Q: What surface does this nanobody cover on its target, L-rhamnose mutarotase from Christensenella?

Target: MQRVFMKMQVKPGGEKEYVRRHALLMNREADGNATPEELELCRETWRVHKEAGIRNYSIFMIGTALYAYFEAEDYQKTLDIITKSEAGQRWQSYMDGFLVQEDGVPVMEVCVEPVFFME

Starting nanobody: QVKLEESGGGLVQAGRSLRLSCAASEHIFSFYKMGWFRQAPGKERESVAVINWYDGKTSYADSVKGRFTISRDNAKKTLYLQMNSLKPEDTAVYYCAAFVGWLGPRRSWGQGTQVTVSS

Backbone model:
Amino acid sequence: MQRVFMKMQVKPGGEKEYVRRHALLMNREADGNATPEELELCRETWRVHKEAGIRNYSIFMIGTALYAYFEAEDYQKTLDIITKSEAGQRWQSYMDGFLVQEDGVPVMEVCVEPVFFME
Amino acid sequence: QVKLEESGGGLVQAGRSLRLSCAASEHIFSFYKMGWFRQAPGKERESVAVINWYDGKTSYADSVKGRFTISRDNAKKTLYLQMNSLKPEDTAVYYCAAFVGWLGPRRSWGQGTQVTVSS
Repeated sequence: MQRVFMKMQVKPGGEKEYVRRHALLMNREADGNATPEELELCRETWRVHKEAGIRNYSIFMIGTALYAYFEAEDYQKTLDIITKSEAGQRWQSYMDGFLVQEDGVPVMEVCVEPVFFME
Repeated sequence: QVKLEESGGGLVQAGRSLRLSCAASEHIFSFYKMGWFRQAPGKERESVAVINWYDGKTSYADSVKGRFTISRDNAKKTLYLQMNSLKPEDTAVYYCAAFVGWLGPRRSWGQGTQVTVSS
């Protein structure tokens, strides 16, 4: 079991929409402001992440900083499954504009070796 | 890991055109974005053009807008860079790059192809 931590940055001004779109994934923002296409994308995105083996996935926002945690048996394999999926690519395209980027890709730090954990 | 092979570089007179090609391995559908980067002698590597593989959206460095065009052929698993109105300042080693995965993107680089623009 790998414990994966990721740090990203939302673009200033995009915080509320970032939160709203992830609320749609959690099925918590279904009151008329979401399009049928957004709802379908969110359902398929959820399904693909679960099928790829992501567990205990949490994203926190402090200011514009994003801190994500998830667990997977093999995170590289899990990411490959999501990336190869149609829903995964749609979600990436849907969310891409909200992340601070360098050279056309999101600025991202990844850590897969926790200094401490308790089971 | 994606294998990338660049071709089409060479010596060309200013004002002329050149087309670079980058052939990718069988796992092309797992790409998030692809792009062309260049490195001139004594300078850091810089982004030239990037394309989102899923939706085809492109971005360009200001120094090449209107002169260079990035494109793709999904069936041939090939990325192209059409370089028109070449200037001596475009002299560099040009690298093809692939960025795989949303959650911790991996990078693959080609070996580079030399473009030399004479006055």

A: Mainly a helical stretch from Gln76 to Asp96, the following loop through Pro106, and nearby strand methionines. Both chains are numbered sequentially, without antibody numbering. All structures and binding outcomes here are computed, not measured.

Q: In the binder, Lys33 forms a salt bridge with target Asp96 and hydrogen-bonds to Gln101 and the Gly104 backbone. Binder Tyr54 hydrogen-bonds to target Glu86 and lies against Gln89, Arg90 and Ser93. Would Lys33Val+Tyr54Phe compromise the hold?

A: Yes, severely, the prediction says. No reliable binding arrangement emerges. Losing the charge and the hydroxyl probably removes polar anchors, but their effects cannot be separated.

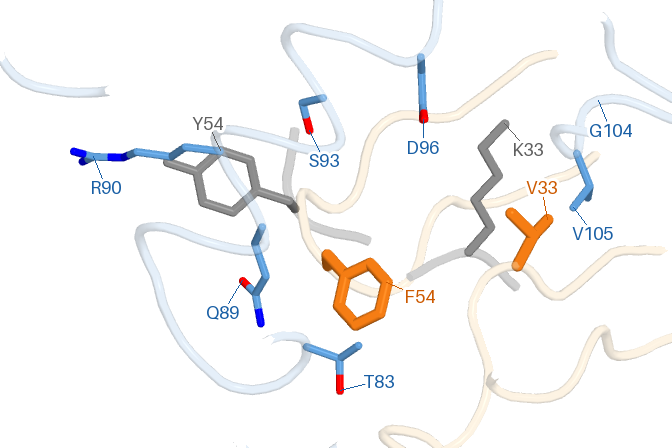
Lys33Val+Tyr54Phe near target Gln89, Arg90, Ser93 and Asp96, with old side chains gray, new ones orange and target residues blue. Only one of the repeated predictions is pictured each time, with dashes for its possible hydrogen bonds; the discussion ignores those that don't recur across predictions.

Q: Phe29, in CDR1, rests against target Lys84, and its backbone hydrogen-bonds to Gln89. With Phe29Ser, would binding suffer?

A: No, it is predicted to hold steady. Serine only grazes Gln89, so the ring seems dispensable. The starting nanobody remains the best design so far.

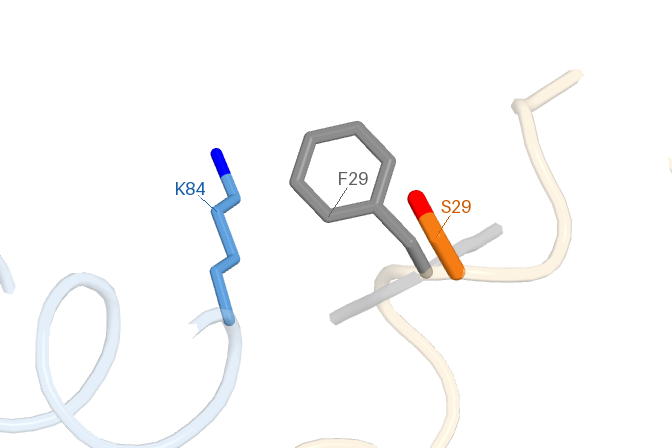
Phe29Ser beside target Lys84.

Q: Leu103, in CDR3, touches target Met6 and Leu79. Does Leu103Gly at least match the best design so far?

A: No, predicted binding falls short. Glycine merely brushes target Met108. Binder Asn52 gains a hydrogen bond to target Ser93, but that apparently cannot replace leucine's hydrophobic packing.

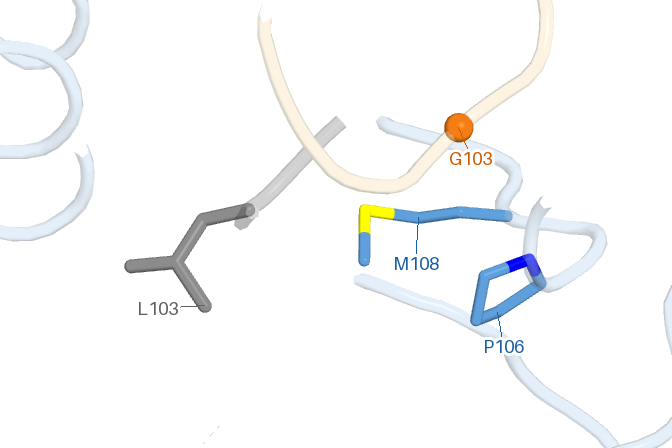
Leu103Gly near target Pro106 and Met108, with the old binder overlaid on the new pose.

Q: Should Phe29Trp, enlarging the ring beside target Lys84, be avoided?

A: Not necessarily; it is predicted to be neutral. The backbone bond to target Gln89 survives and the Lys84 contact goes, so the extra bulk seems to find no use.

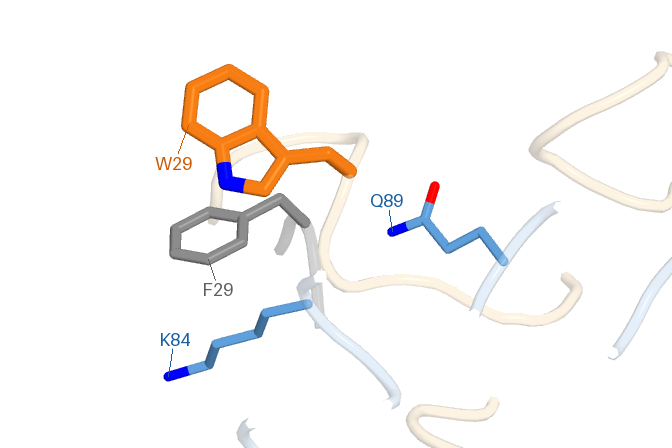
Phe29Trp near target Lys84 and Gln89.

Q: Suppose Phe29Tyr adds a hydroxyl to that same ring. Is that an upgrade?

A: No, more of a wash in the prediction. Again only the backbone bond to target Gln89 remains. Small and aromatic side chains fare alike, suggesting a tolerant position.

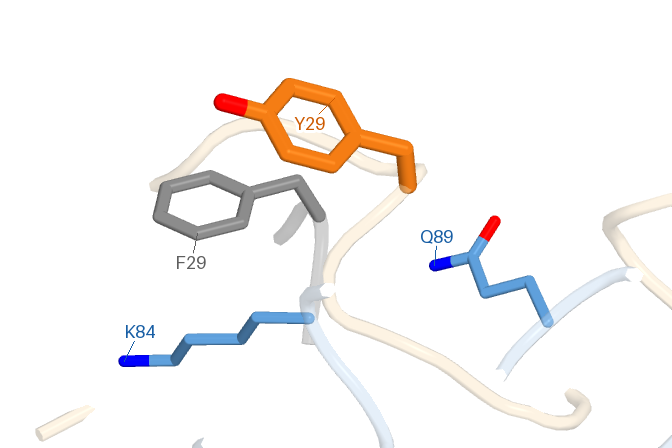
Phe29Tyr near target Lys84 and Gln89.

Q: Binder Gly104 skims target Met6, Met108 and Val110. Binder Arg106 hydrogen-bonds to target Gln76 and pairs with Asp80. Would Gly104Trp+Arg106Asn weaken the grip?

A: Unlikely; the modelled grip stays about the same. Neither new residue keeps a lasting contact, and binder Tyr54 loses its bond to target Glu86. However, binder Val100 reaches target Lys84, and Trp102 reaches Met8 and Met108, perhaps compensating. The pair is not kept.

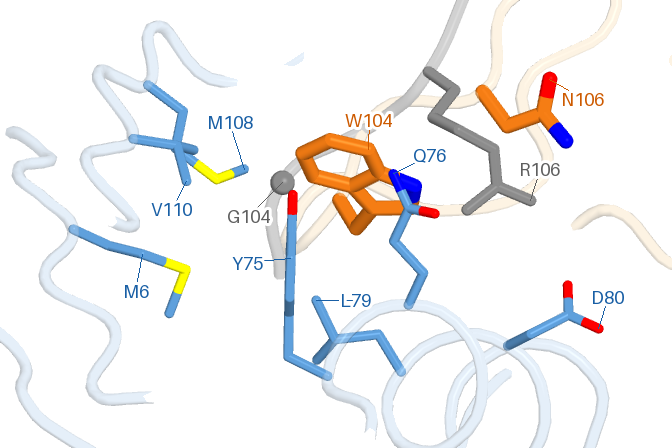
Gly104Trp+Arg106Asn near target Met6, Gln76, Asp80 and Met108.

Q: Tyr54, in CDR2, bonds to target Glu86 and covers Gln89, Arg90 and Ser93. Would Tyr54Ile hurt binding?

A: Yes, predicted binding suffers. Isoleucine still touches the latter three but cannot hydrogen-bond to Glu86. It probably also covers the helix less well than a flat ring.

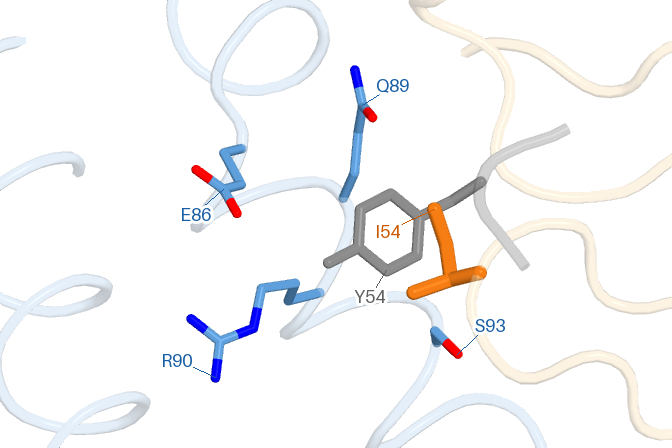
Tyr54Ile against target Glu86, Gln89, Arg90 and Ser93.

Q: In CDR1, Ser30 contacts target Lys84 and Phe31 grazes Thr83. Does Ser30Asp+Phe31Asn keep up with the best design so far?

A: No, it is predicted to fall far short, with no dependable placement on the target. Those light contacts don't explain this. Phe31 might support the loop's shape, but neither mutation is isolated.

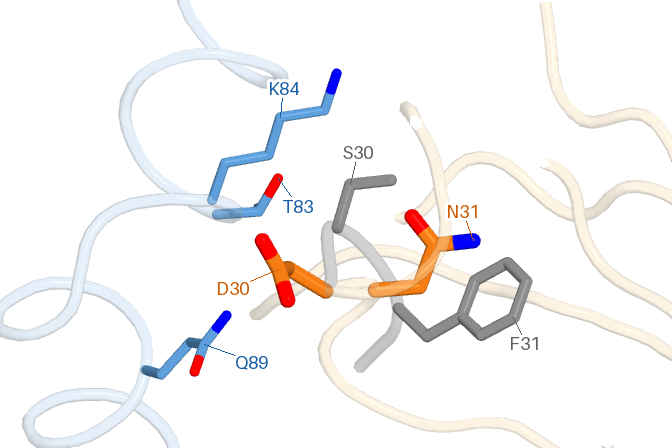
Ser30Asp+Phe31Asn near target Thr83, Lys84 and Gln89.

Q: Binder Tyr32 sits against target Gln92 and Pro106 and hydrogen-bonds to Asp96. Should Tyr32Arg be avoided?

A: Yes, predicted binding drops sharply, and the complex becomes uncertain. Arginine could in principle pair with Asp96, but it probably cannot replace the ring's packing, and it adds positive charge beside binder Lys33.

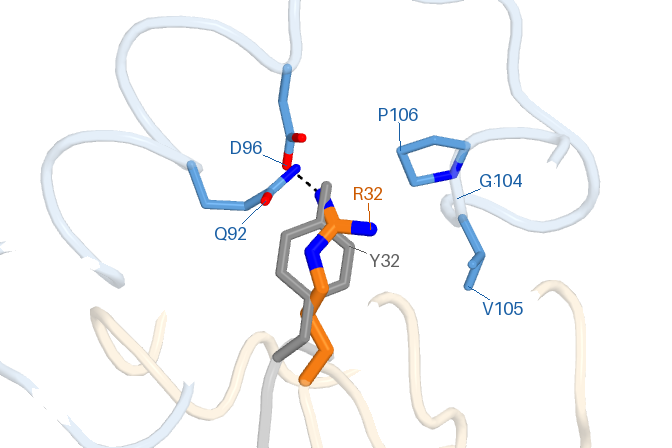
Tyr32Arg near target Gln92, Asp96 and Pro106.

Q: Is Tyr54Asn an upgrade on the ring that spans target Glu86 to Ser93?

A: No, a large predicted downgrade, leaving no trustworthy pose. Asparagine is polar but short. Since isoleucine costs less, nonpolar bulk seems to matter here.

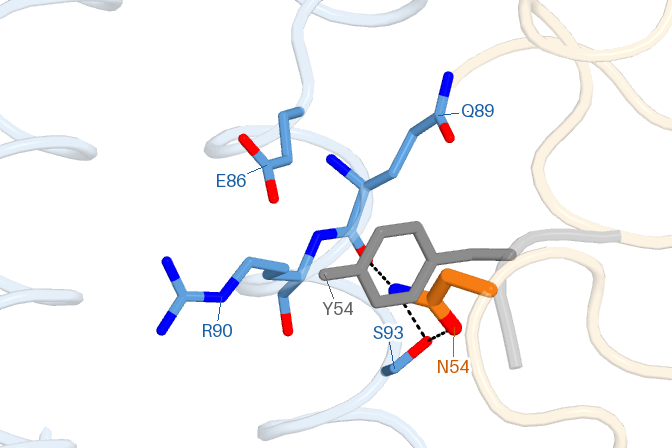
Tyr54Asn near target Glu86, Gln89, Arg90 and Ser93.

Q: Binder Ser30 touches target Lys84, and binder Pro105 touches Met108. Would Ser30Thr+Pro105Phe loosen the hold?

A: Unlikely; the hold is predicted to tighten, making this the best design so far. Thr30 meets target Thr83 and Gln89, while Phe105 meets Gln76 and Leu79. The binder's Leu103 backbone also gains a hydrogen bond to target Gln92. Added nonpolar surface against the helices may help, though neither mutation can take sole credit. Both carry forward.

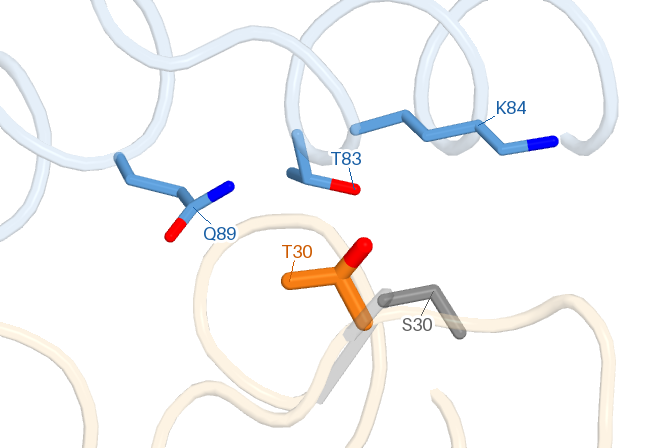
Ser30Thr near target Thr83, Lys84 and Gln89.

Q: Trp53, in CDR2, has no persistent contact with the target. Would Trp53Gly cost any binding?

A: Yes, predicted binding weakens. Glycine just skims target Ser93, and the nanobody shifts: its Thr30 leaves target Thr83 and Gln89, while its Phe31 meets Glu86 and Arg90. Tryptophan may brace the binding loops from within.

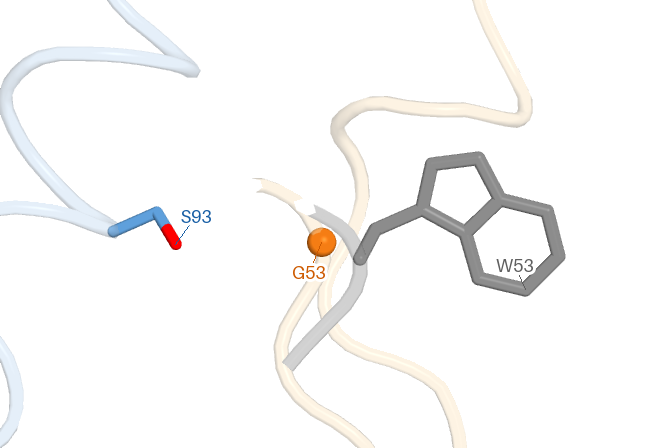
Trp53Gly near target Ser93, with the old binder overlaid on the new pose.

Q: Binder Ile28 brushes target Lys84, while Tyr54 still lies along Glu86, Gln89, Arg90 and Ser93. Does Ile28Glu+Tyr54Glu clear the bar set by the best design so far?

A: No, it misses by a wide predicted margin. Glu28 only brushes Lys84, and Glu54 retains just Gln89. Lost ring packing and repulsion from target Glu86 are plausible causes, though Ile28Glu may contribute.

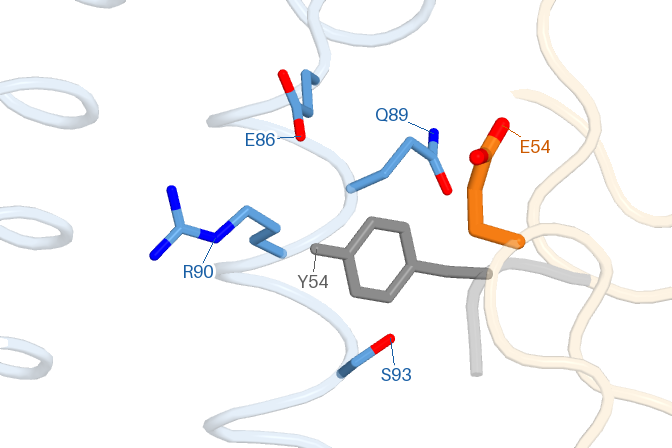
Tyr54Glu near target Glu86, Gln89, Arg90 and Ser93.

Q: Arg107, in CDR3, lightly touches target Val105. Is Arg107His one to avoid?

A: Yes, computed binding drops. Histidine sits more firmly against Val105, but binder Phe29, Tyr54 and Trp102 lose touch with target Asp80, Ser93 and Leu79, respectively. The local gain may come at the expense of the wider fit.

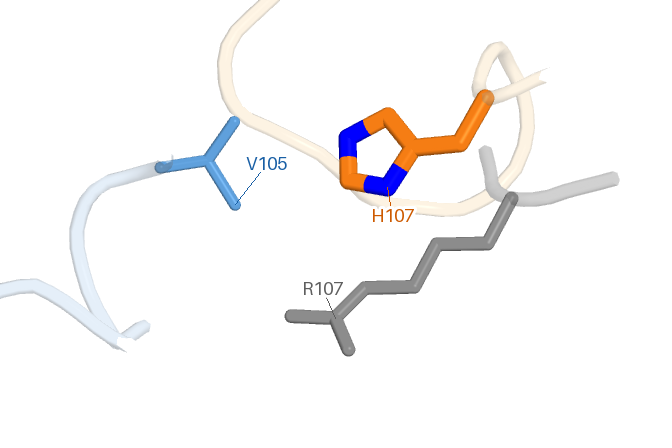
Arg107His beside target Val105.

Q: Binder Tyr32 now touches target Gln92, Val105 and Pro106 and bonds to Asp96, while binder Arg106 pairs with Asp80. Would Tyr32Arg+Arg106Lys be an upgrade?

A: No, a steep predicted downgrade, with no credible docking. Lysine preserves the charge at 106, and Tyr32Arg alone does similar damage in the earlier step, so the lost ring is the likelier cause.

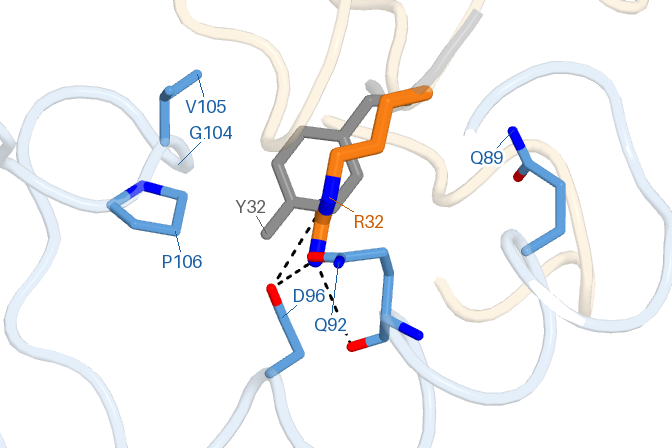
Tyr32Arg near target Gln92, Asp96, Val105 and Pro106.

Q: Binder Thr30 rests on target Thr83 and Gln89. Would Thr30Asp compromise the hold?

A: Unlikely; the predicted hold is about the same. Aspartate contacts target Lys84 instead. That casts suspicion on Phe31Asn in the earlier Ser30Asp+Phe31Asn step, although the background differs. Threonine stays.

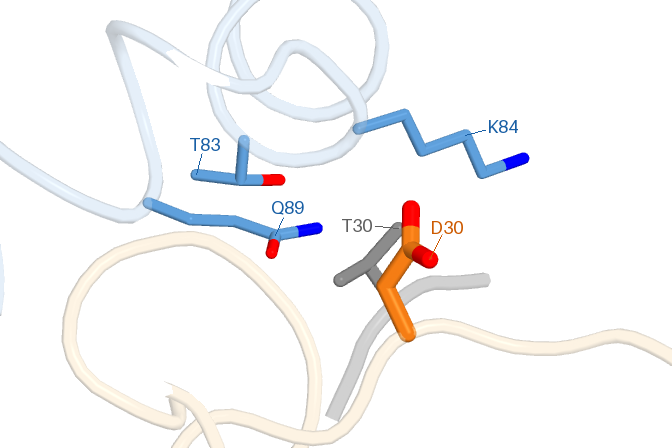
Thr30Asp near target Thr83, Lys84 and Gln89.

Q: If Thr30Tyr puts a ring at that spot by target Thr83 and Gln89, does binding suffer?

A: No, it is expected to hold steady. Tyrosine reaches target Asp80, Thr83 and Lys84, while binder Phe29 loses Asp80 and Tyr32 loses Val105. Contacts seem to be traded without net gain, so threonine is retained.

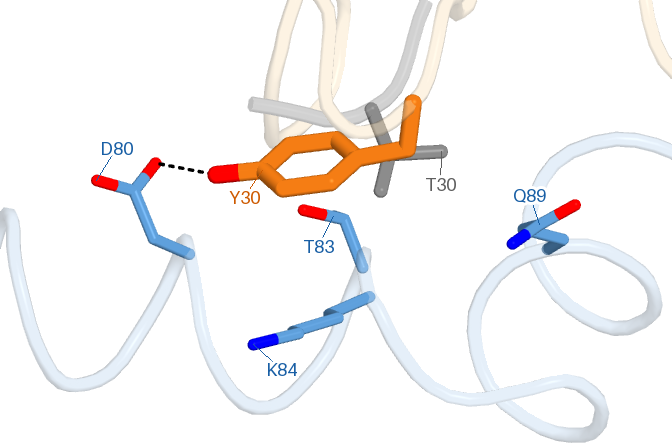
Thr30Tyr near target Asp80, Thr83, Lys84 and Gln89.

Q: Trp102, in CDR3, lies against target Leu79, Thr83 and Gln92. Does Trp102His measure up to the best design so far?

A: Yes, and surpasses it in the prediction, so it is kept. Histidine hydrogen-bonds to target His49 and Gln92 and nestles against His49, Ile82 and Trp91. The pose shifts, with binder Tyr32 giving up its bond to target Asp96 and gaining a backbone bond to Ser93. The smaller, more polar ring probably fits a recess offering both packing and hydrogen-bond partners.

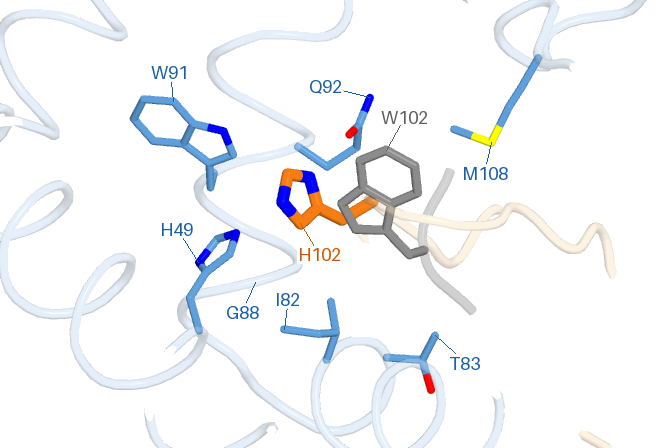
Trp102His among target His49, Ile82, Trp91 and Gln92.

Q: Which design is best overall?

A: The one carrying Ser30Thr+Trp102His+Pro105Phe. It is predicted to bind far better than the starting nanobody, with a confidently modelled interface.

Final nanobody: QVKLEESGGGLVQAGRSLRLSCAASEHIFTFYKMGWFRQAPGKERESVAVINWYDGKTSYADSVKGRFTISRDNAKKTLYLQMNSLKPEDTAVYYCAAFVGHLGFRRSWGQGTQVTVSS

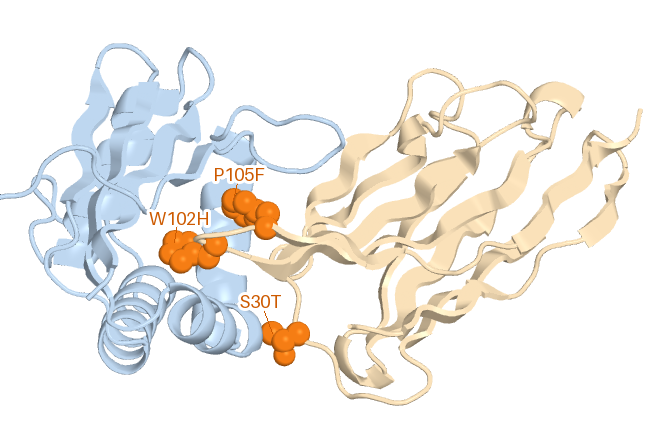
The final complex, with the target pale blue, the binder pale orange and the side chains that differ from the start as orange spheres.

Q: What does this target want from a binder?

A: The predictions favor tyrosines at binder positions 32 and 54, covering the target helix from Glu86 to Asp96. In CDR3 they favor a compact, hydrogen-bonding ring at 102, reaching target His49 and Gln92, with hydrophobic neighbors. Binder Leu103 ends up against target Met6 and Phe70, and binder Phe105 against Met8, Val105, Pro106 and Met108. Binder Lys33 keeps its salt bridge to target Asp96, though its value and that of Phe105 are never isolated.

Binder positions 29 and 30 tolerate varied side chains. The predictions argue against arginine at 32, short or aliphatic replacements at 54, glycine at 53 or 103, and histidine at 107. They also suggest caution with Phe31 and acidic residues at 54: both feature only in paired mutations, but those pairs fare badly.